The starting design was a 69-residue helical minibinder, modelled against a bacterial RNA-binding S4 domain-containing protein.

Target sequence: MKRQKSRLDVLLVTRGLAPSRQKAQAMIMSGVVLVNDVPCVKSGTLVGSESNLRIKGEVSRFVGRGGDKIDKVIDEFGISLENCVAIDVGSSTGGFTDCLLQRGAKLVYAVDVGTNQLDYKLRSDSRVVVMEQTNIKDVCKEDFDPSPSFATIDVSFIGLEQVLPKVFSVLEDGAEVLALVKPQFELGKELVGKGGLVRDPELQARAVSKVEAFSEDLGFNFRGSIPAALKGAKSGNQEHFVFLQKP

Starting binder: MKTIEELKKENAHEYELLKNSKPDYVEDQLEKRGFYLPEDSENEELIEEYEKLSEEILDEEFEIILKFR

Backbone model:
């Protein structure tokens, strides 16, 4: 009998060592994948399907780094996502979407203004409704059937006051929201430092308080806030998650 | 139609905000394109390609964000 062989990138995914084929290919090319304890850097390489595969170092469970950030926050706030319908506003590569799915969401609307940004694993997943080239400000409640009971928001260049009214309108009563407050997009230009950085904790707190007040004026219950984790040596501005509930 | 370089000159503050707000996005997009640079790499050709691709990714995102702002 001939021994079975598989593409290394496919085998990494089927064994749960990489979150998608695209990520697996990047990992292989960087030299972190060992096949029978020997580095292999060609992603299309055929290897024995019984080969011993190891990864040097830590590997994210999610297609995008955002997944790691929100994963911890979901635990901190004790949020249950089993069988929920979620909307991911600013889905980008899909880190948040991927995290919601792994935590048991049955359907995720992935909304983004961009094109072809969502990882193919998610784009081809039947639980994901891909809504690229879509500005959240232009949607209506009727675009979402079933209605979402959970929302994540990660947008740039606009304050959350331009997004939250529409999100409020499309959510079910009782729905919960995790939104990223980005101080550089919430504060006036005169308060944002050189290079677009907001390092002052007092200014960061002011940005969070602004969003809290606006959210409550809309009708949300403010449930709390937590600093988002910074990743890597090239960390940008300190972001904060706010946790909201539509009564 | 304005070029990306004209847009960056006219919106320099906003470009700087983007550059500093989305390091995770840039890394995710590089990996989606099959590019991965180890932190301790000393390979000058890979480092140059990393920087070039990173700028291309930021430029593409910048045009989209300005259009939908």

Three binder helices faced the target. Helix 2 laid L17, L18 and S21 across a patch formed by target F157, Q184 and F185. Helix 3 was more polar, with D28 and E31 forming salt bridges to target R65. Helix 4 brought I65 against target F157 and hydrogen-bonded to target Q117 through E61.

All structures and binding effects described here, however plausible, were computed and not measured. Each candidate was made from the best design so far, called the baseline, and compared with it.

## Candidate 1: K22R

Binder K22, in the loop after helix 2, only grazed target S156. Its replacement with arginine left the ranking about the same, so lysine stayed. R22 lay near target K182, another positive charge, and the exchange of one basic side chain for another apparently offered nothing useful.

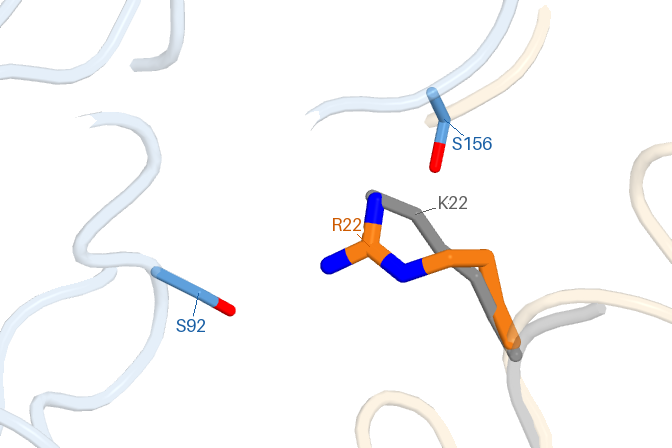
K22R beside target S92 and S156, with the old side chain in gray, the new one in orange and target residues in blue. The close-ups each come from a single predicted structure, whose polar contacts are dashed; the description keeps to bonds found in a majority of the models.

## Candidate 2: E27I

In helix 3, binder E27 rested against target R65 without forming a salt bridge. With isoleucine there, the candidate scored far above the starting design and became the baseline.

I27 still leaned on R65, while binder E31 lost its packing against target K23 but kept its salt bridges. Arginine has a hydrocarbon stem beneath its charged tip, which may have suited isoleucine better than an unpaired glutamate. Removing one acid from the binder's crowded group of D24, E27, D28 and E31 may also have eased repulsion within the helix.

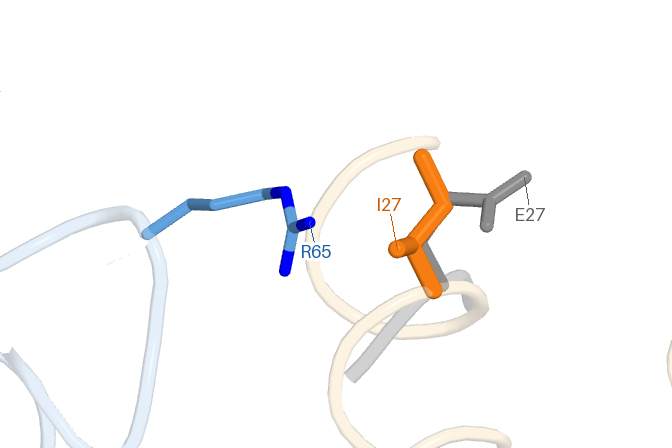
The E27I replacement next to target R65.

## Candidate 3: Y25D

Binder Y25, also in helix 3, lay against target Q117 and hydrogen-bonded to it. Aspartate in its place ranked about level with the baseline and was not kept.

D25 hydrogen-bonded to target S92 instead. Binder Q29 gained contacts with target S92 and T93, and D28 settled against target R65, but L18 lost touch with target F157. The new contacts may have roughly paid for those given up.

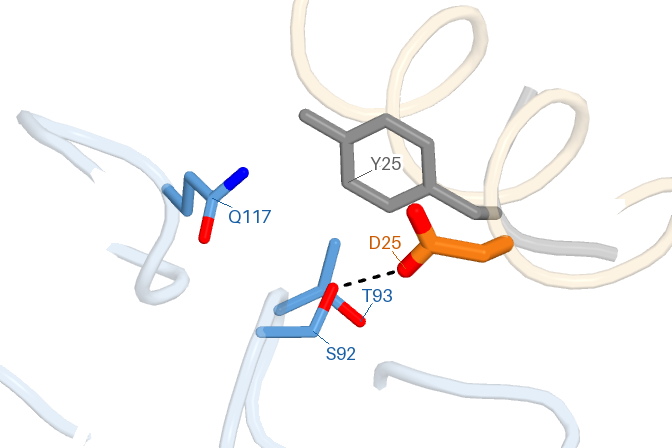
Y25D among target S92, T93 and Q117.

## Candidate 4: I65T

Threonine replaced binder I65, which sat against the ring of target F157. This candidate was predicted to bind much more weakly, and isoleucine was retained. T65 still touched F157, so the likely difference was the quality of the contact: threonine is branched like isoleucine, but it offers less hydrocarbon surface and brings a hydroxyl into a greasy patch.

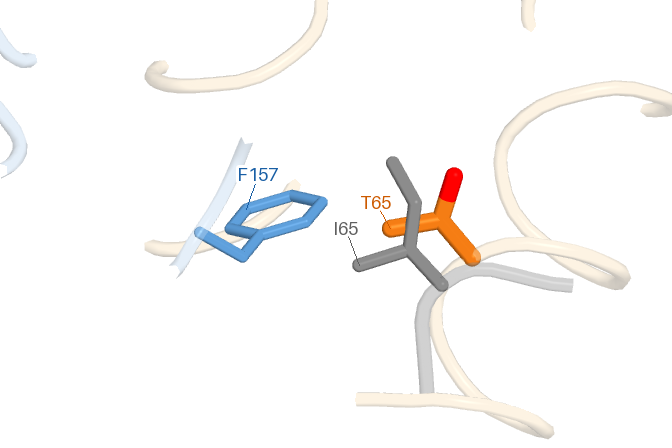
I65T alongside target F157.

## Candidate 5: E31D

Binder E31 formed salt bridges with target K23 and R65. Shortening it to aspartate was expected neither to help nor to hurt, and the baseline stood.

D31 lost both bridges and only brushed K23. Elsewhere, binder E39 gained a backbone hydrogen bond to target K234, and L66 met target F157. Either these gains compensated, or the bridges were worth little, as is common for ion pairs exposed to water.

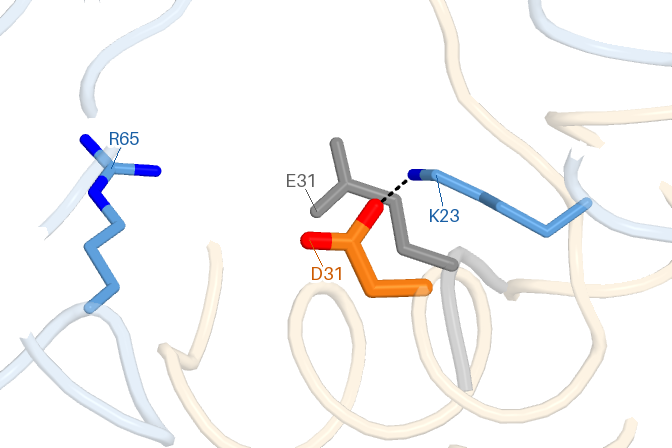
E31D with target K23 and R65.

## Candidate 6: L17F

Binder L17 nestled among target F157, Q184, F185 and G196. Enlarging it to phenylalanine produced a candidate that ranked far lower and was dropped. It could not be placed reliably on the target, so its contacts were unknown. A reasonable inference is that leucine already filled the space and a rigid ring did not fit, even with aromatic neighbours.

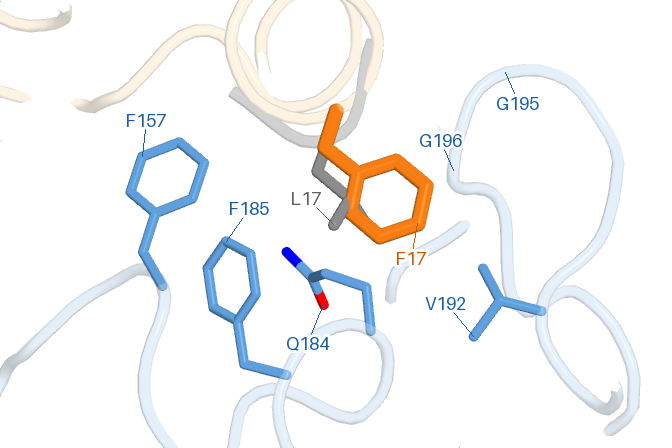
L17F amid target F157, Q184, F185, V192, G195 and G196.

## Candidate 7: E16L

Binder E16, which touched target G195 from helix 2, was changed to leucine. The replacement was predicted to diminish binding sharply and was discarded.

L16 still touched G195, and binder P23 and D28 even added packing against target A233 and R65, respectively. The contacts did not explain the result, though leucine may have been poorly suited to a position partly open to water.

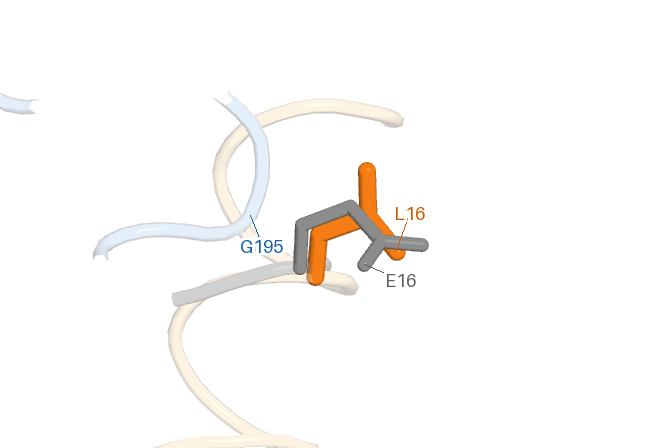
E16L near target G195.

## Candidate 8: E61H

Histidine took the place of binder E61, the helix 4 residue hydrogen-bonded to target Q117. The candidate scored far below the baseline, so glutamate stayed. No trustworthy arrangement of the complex emerged. A carboxylate readily accepts a hydrogen bond from a glutamine amide, and the shorter, mostly neutral histidine may have been unable to reproduce that link.

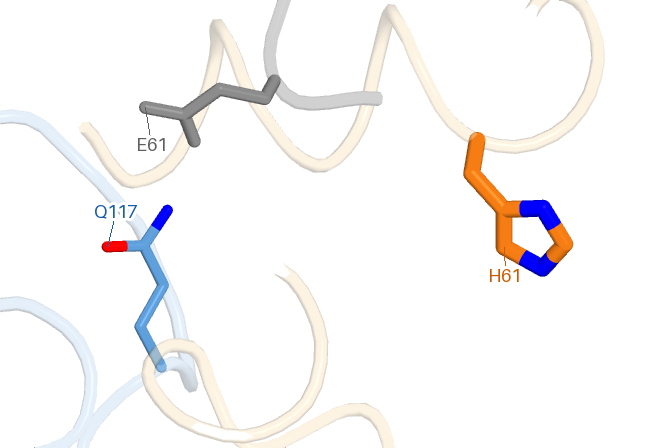
E61H and target Q117, with the variant superimposed on the earlier design's pose.

## Candidate 9: E31R

This replacement reversed the charge of binder E31, the partner of target K23 and R65. It was expected to hurt binding severely and was not carried forward.

The binder's placement was too uncertain to show new contacts, but repulsion from the two basic target residues was the likely cause. Read together with E31D, the result suggested that the site could spare its salt bridges but could not accept a long, positive side chain.

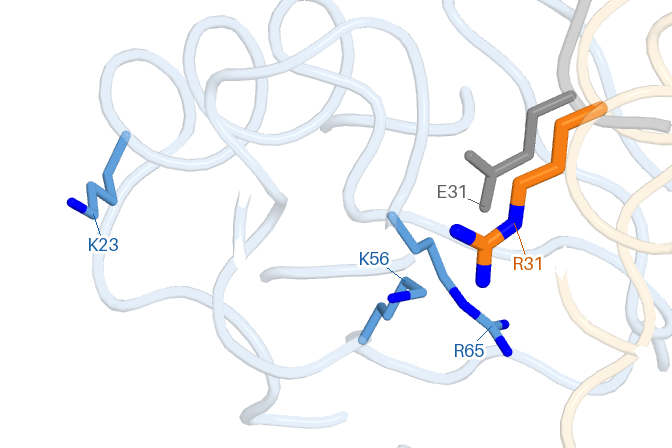
E31R with target K23, K56 and R65.

## Candidate 10: S21A

Binder S21 hydrogen-bonded to target Q184 and lay against target F185. Alanine, which lacks only the hydroxyl, ranked lower, and serine was kept. A21 preserved the F185 contact but lost the hydrogen bond. Because alanine generally favors a helix more than serine does, the missing bond was the most plausible explanation.

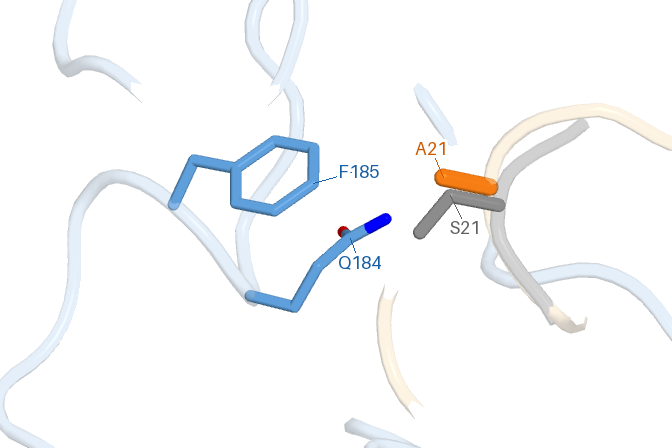
S21A beside target Q184 and F185.

## Candidate 11: Y25L

Leucine was tried at binder Y25, whose tyrosine both touched and hydrogen-bonded to target Q117. The candidate was predicted to bind more weakly, leaving the baseline unchanged. L25 made only glancing contact with target S92 and Q117. Like aspartate, it gave up the tyrosine's interactions, but it found no hydrogen bond in exchange, which may explain why the two fared differently.

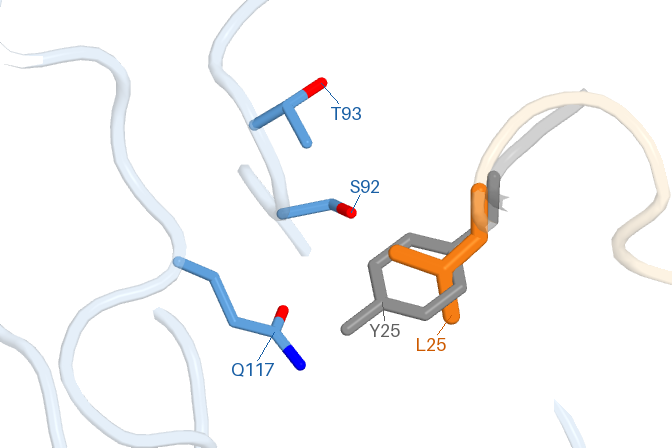
Y25L near target S92, T93 and Q117.

## Candidate 12: H13S

Binder H13, in helix 2, rested on target K189. A serine there scored about the same and was not adopted. S13 had no consistent contact with the target, which suggested that the histidine's contact had contributed little.

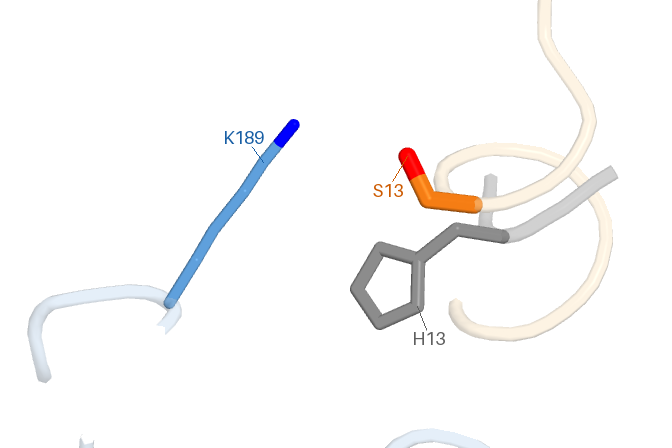
H13S and target K189.

## Candidate 13: K32G

Binder K32 reached from helix 3 to hydrogen-bond with the backbone of target N116, Q117 and L118. Glycine removed the side chain entirely. This was predicted to boost binding, and K32G joined E27I in the baseline.

G32 merely skimmed target K23 and D119. Binder D28 gained packing against target R65, while E16 lost its contact with target G195. In the starting model the lysine had been close to target R123, so repulsion, along with the cost of stripping water from its charge, may have outweighed its hydrogen bonds.

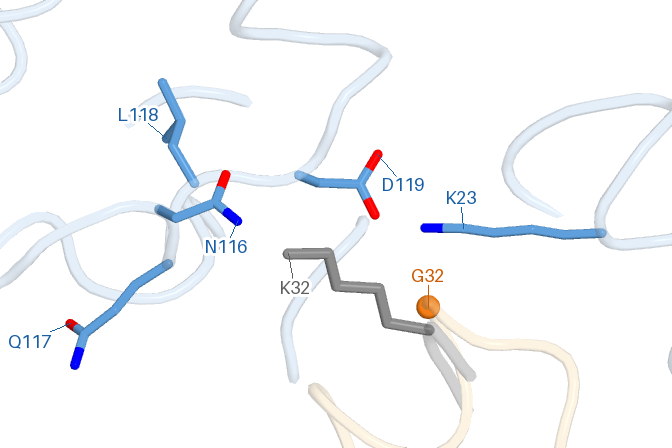
K32G among target K23, N116, Q117, L118 and D119.

## Candidate 14: Y25F

In the new baseline, binder Y25 still lay against target Q117 and hydrogen-bonded to it. Phenylalanine kept the ring without the hydroxyl. The candidate ranked higher, and Y25F was carried forward.

F25 stayed against Q117 without the hydrogen bond. Binder N20 and E39 picked up contacts with target L197 and G57, respectively, while D28 lost its packing against target R65. Taken with aspartate and leucine, both tried before K32G, this suggested that the flat ring was the useful part of tyrosine, and that losing it was costly unless new polar contacts compensated.

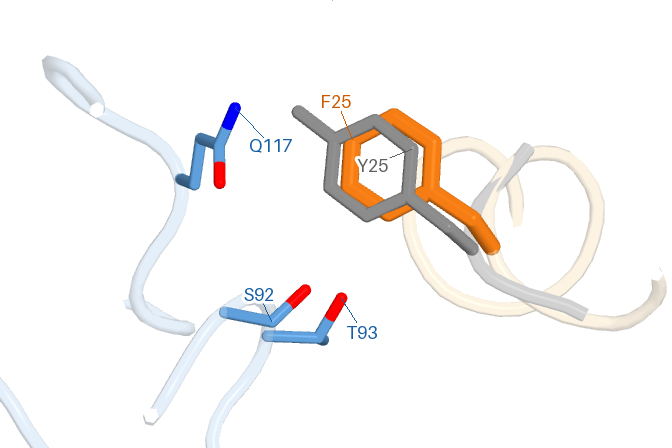
Y25F with target S92, T93 and Q117.

## Candidate 15: I65N

Binder I65, still resting on target F157, was replaced with asparagine. The candidate scored below the baseline and was set aside.

N65 remained in contact with F157, but binder L17 lost that same ring, and Y36 and E39 parted from target V59 and G57. New contacts with target K189 and K23 apparently did not make up the difference. As with threonine, a polar side chain seemed a poor partner for F157.

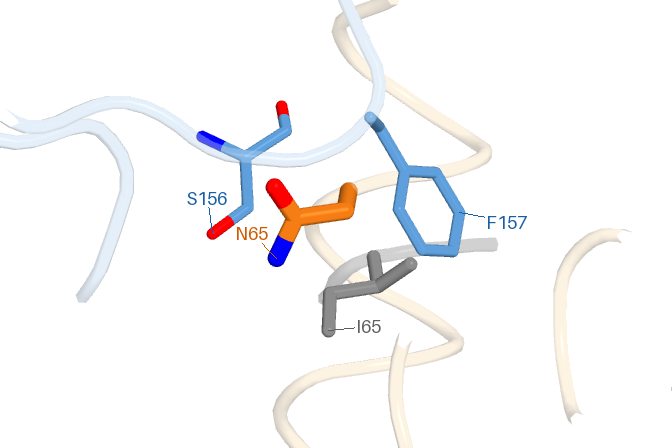
I65N next to target S156 and F157.

## The resulting design and the target's preferences

The best design overall was candidate 14, Y25F/E27I/K32G. It ranked far higher than the start, and its interface was predicted with confidence.

Final binder: MKTIEELKKENAHEYELLKNSKPDFVIDQLEGRGFYLPEDSENEELIEEYEKLSEEILDEEFEIILKFR

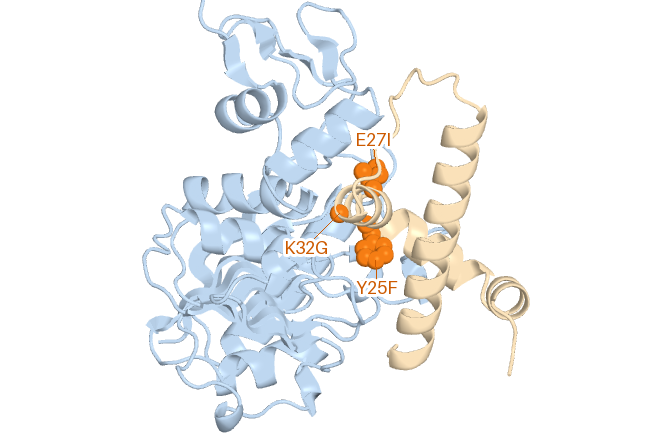
The whole final complex, with the target in pale blue, the binder in pale orange and the side chains of Y25F/E27I/K32G as orange spheres.

The predictions favored a binder that covered target F157 with well-fitted aliphatic side chains, notably leucine at binder position 17 and isoleucine at 65. Around that patch they favored specific polar partners: serine at 21 for target Q184, and glutamate at 61 for target Q117. Glutamate was also strongly preferred to leucine at 16, for unclear reasons.

Along helix 3, the preferred residues were phenylalanine at 25 against target Q117, nonpolar isoleucine at 27, and glycine instead of lysine at 32. I27 was not among the final model's target contacts, so its benefit may have been partly indirect. Binder D28 and E31 remained paired with target R65, although D28 was never varied and either acid served at 31.

The predictions argued against a bulky ring at binder position 17, polar residues at 65, histidine at 61, a positive charge at 31, leucine at 16 or 25, and loss of the hydroxyl at 21. The replacements tried at 13 and 22 made little difference.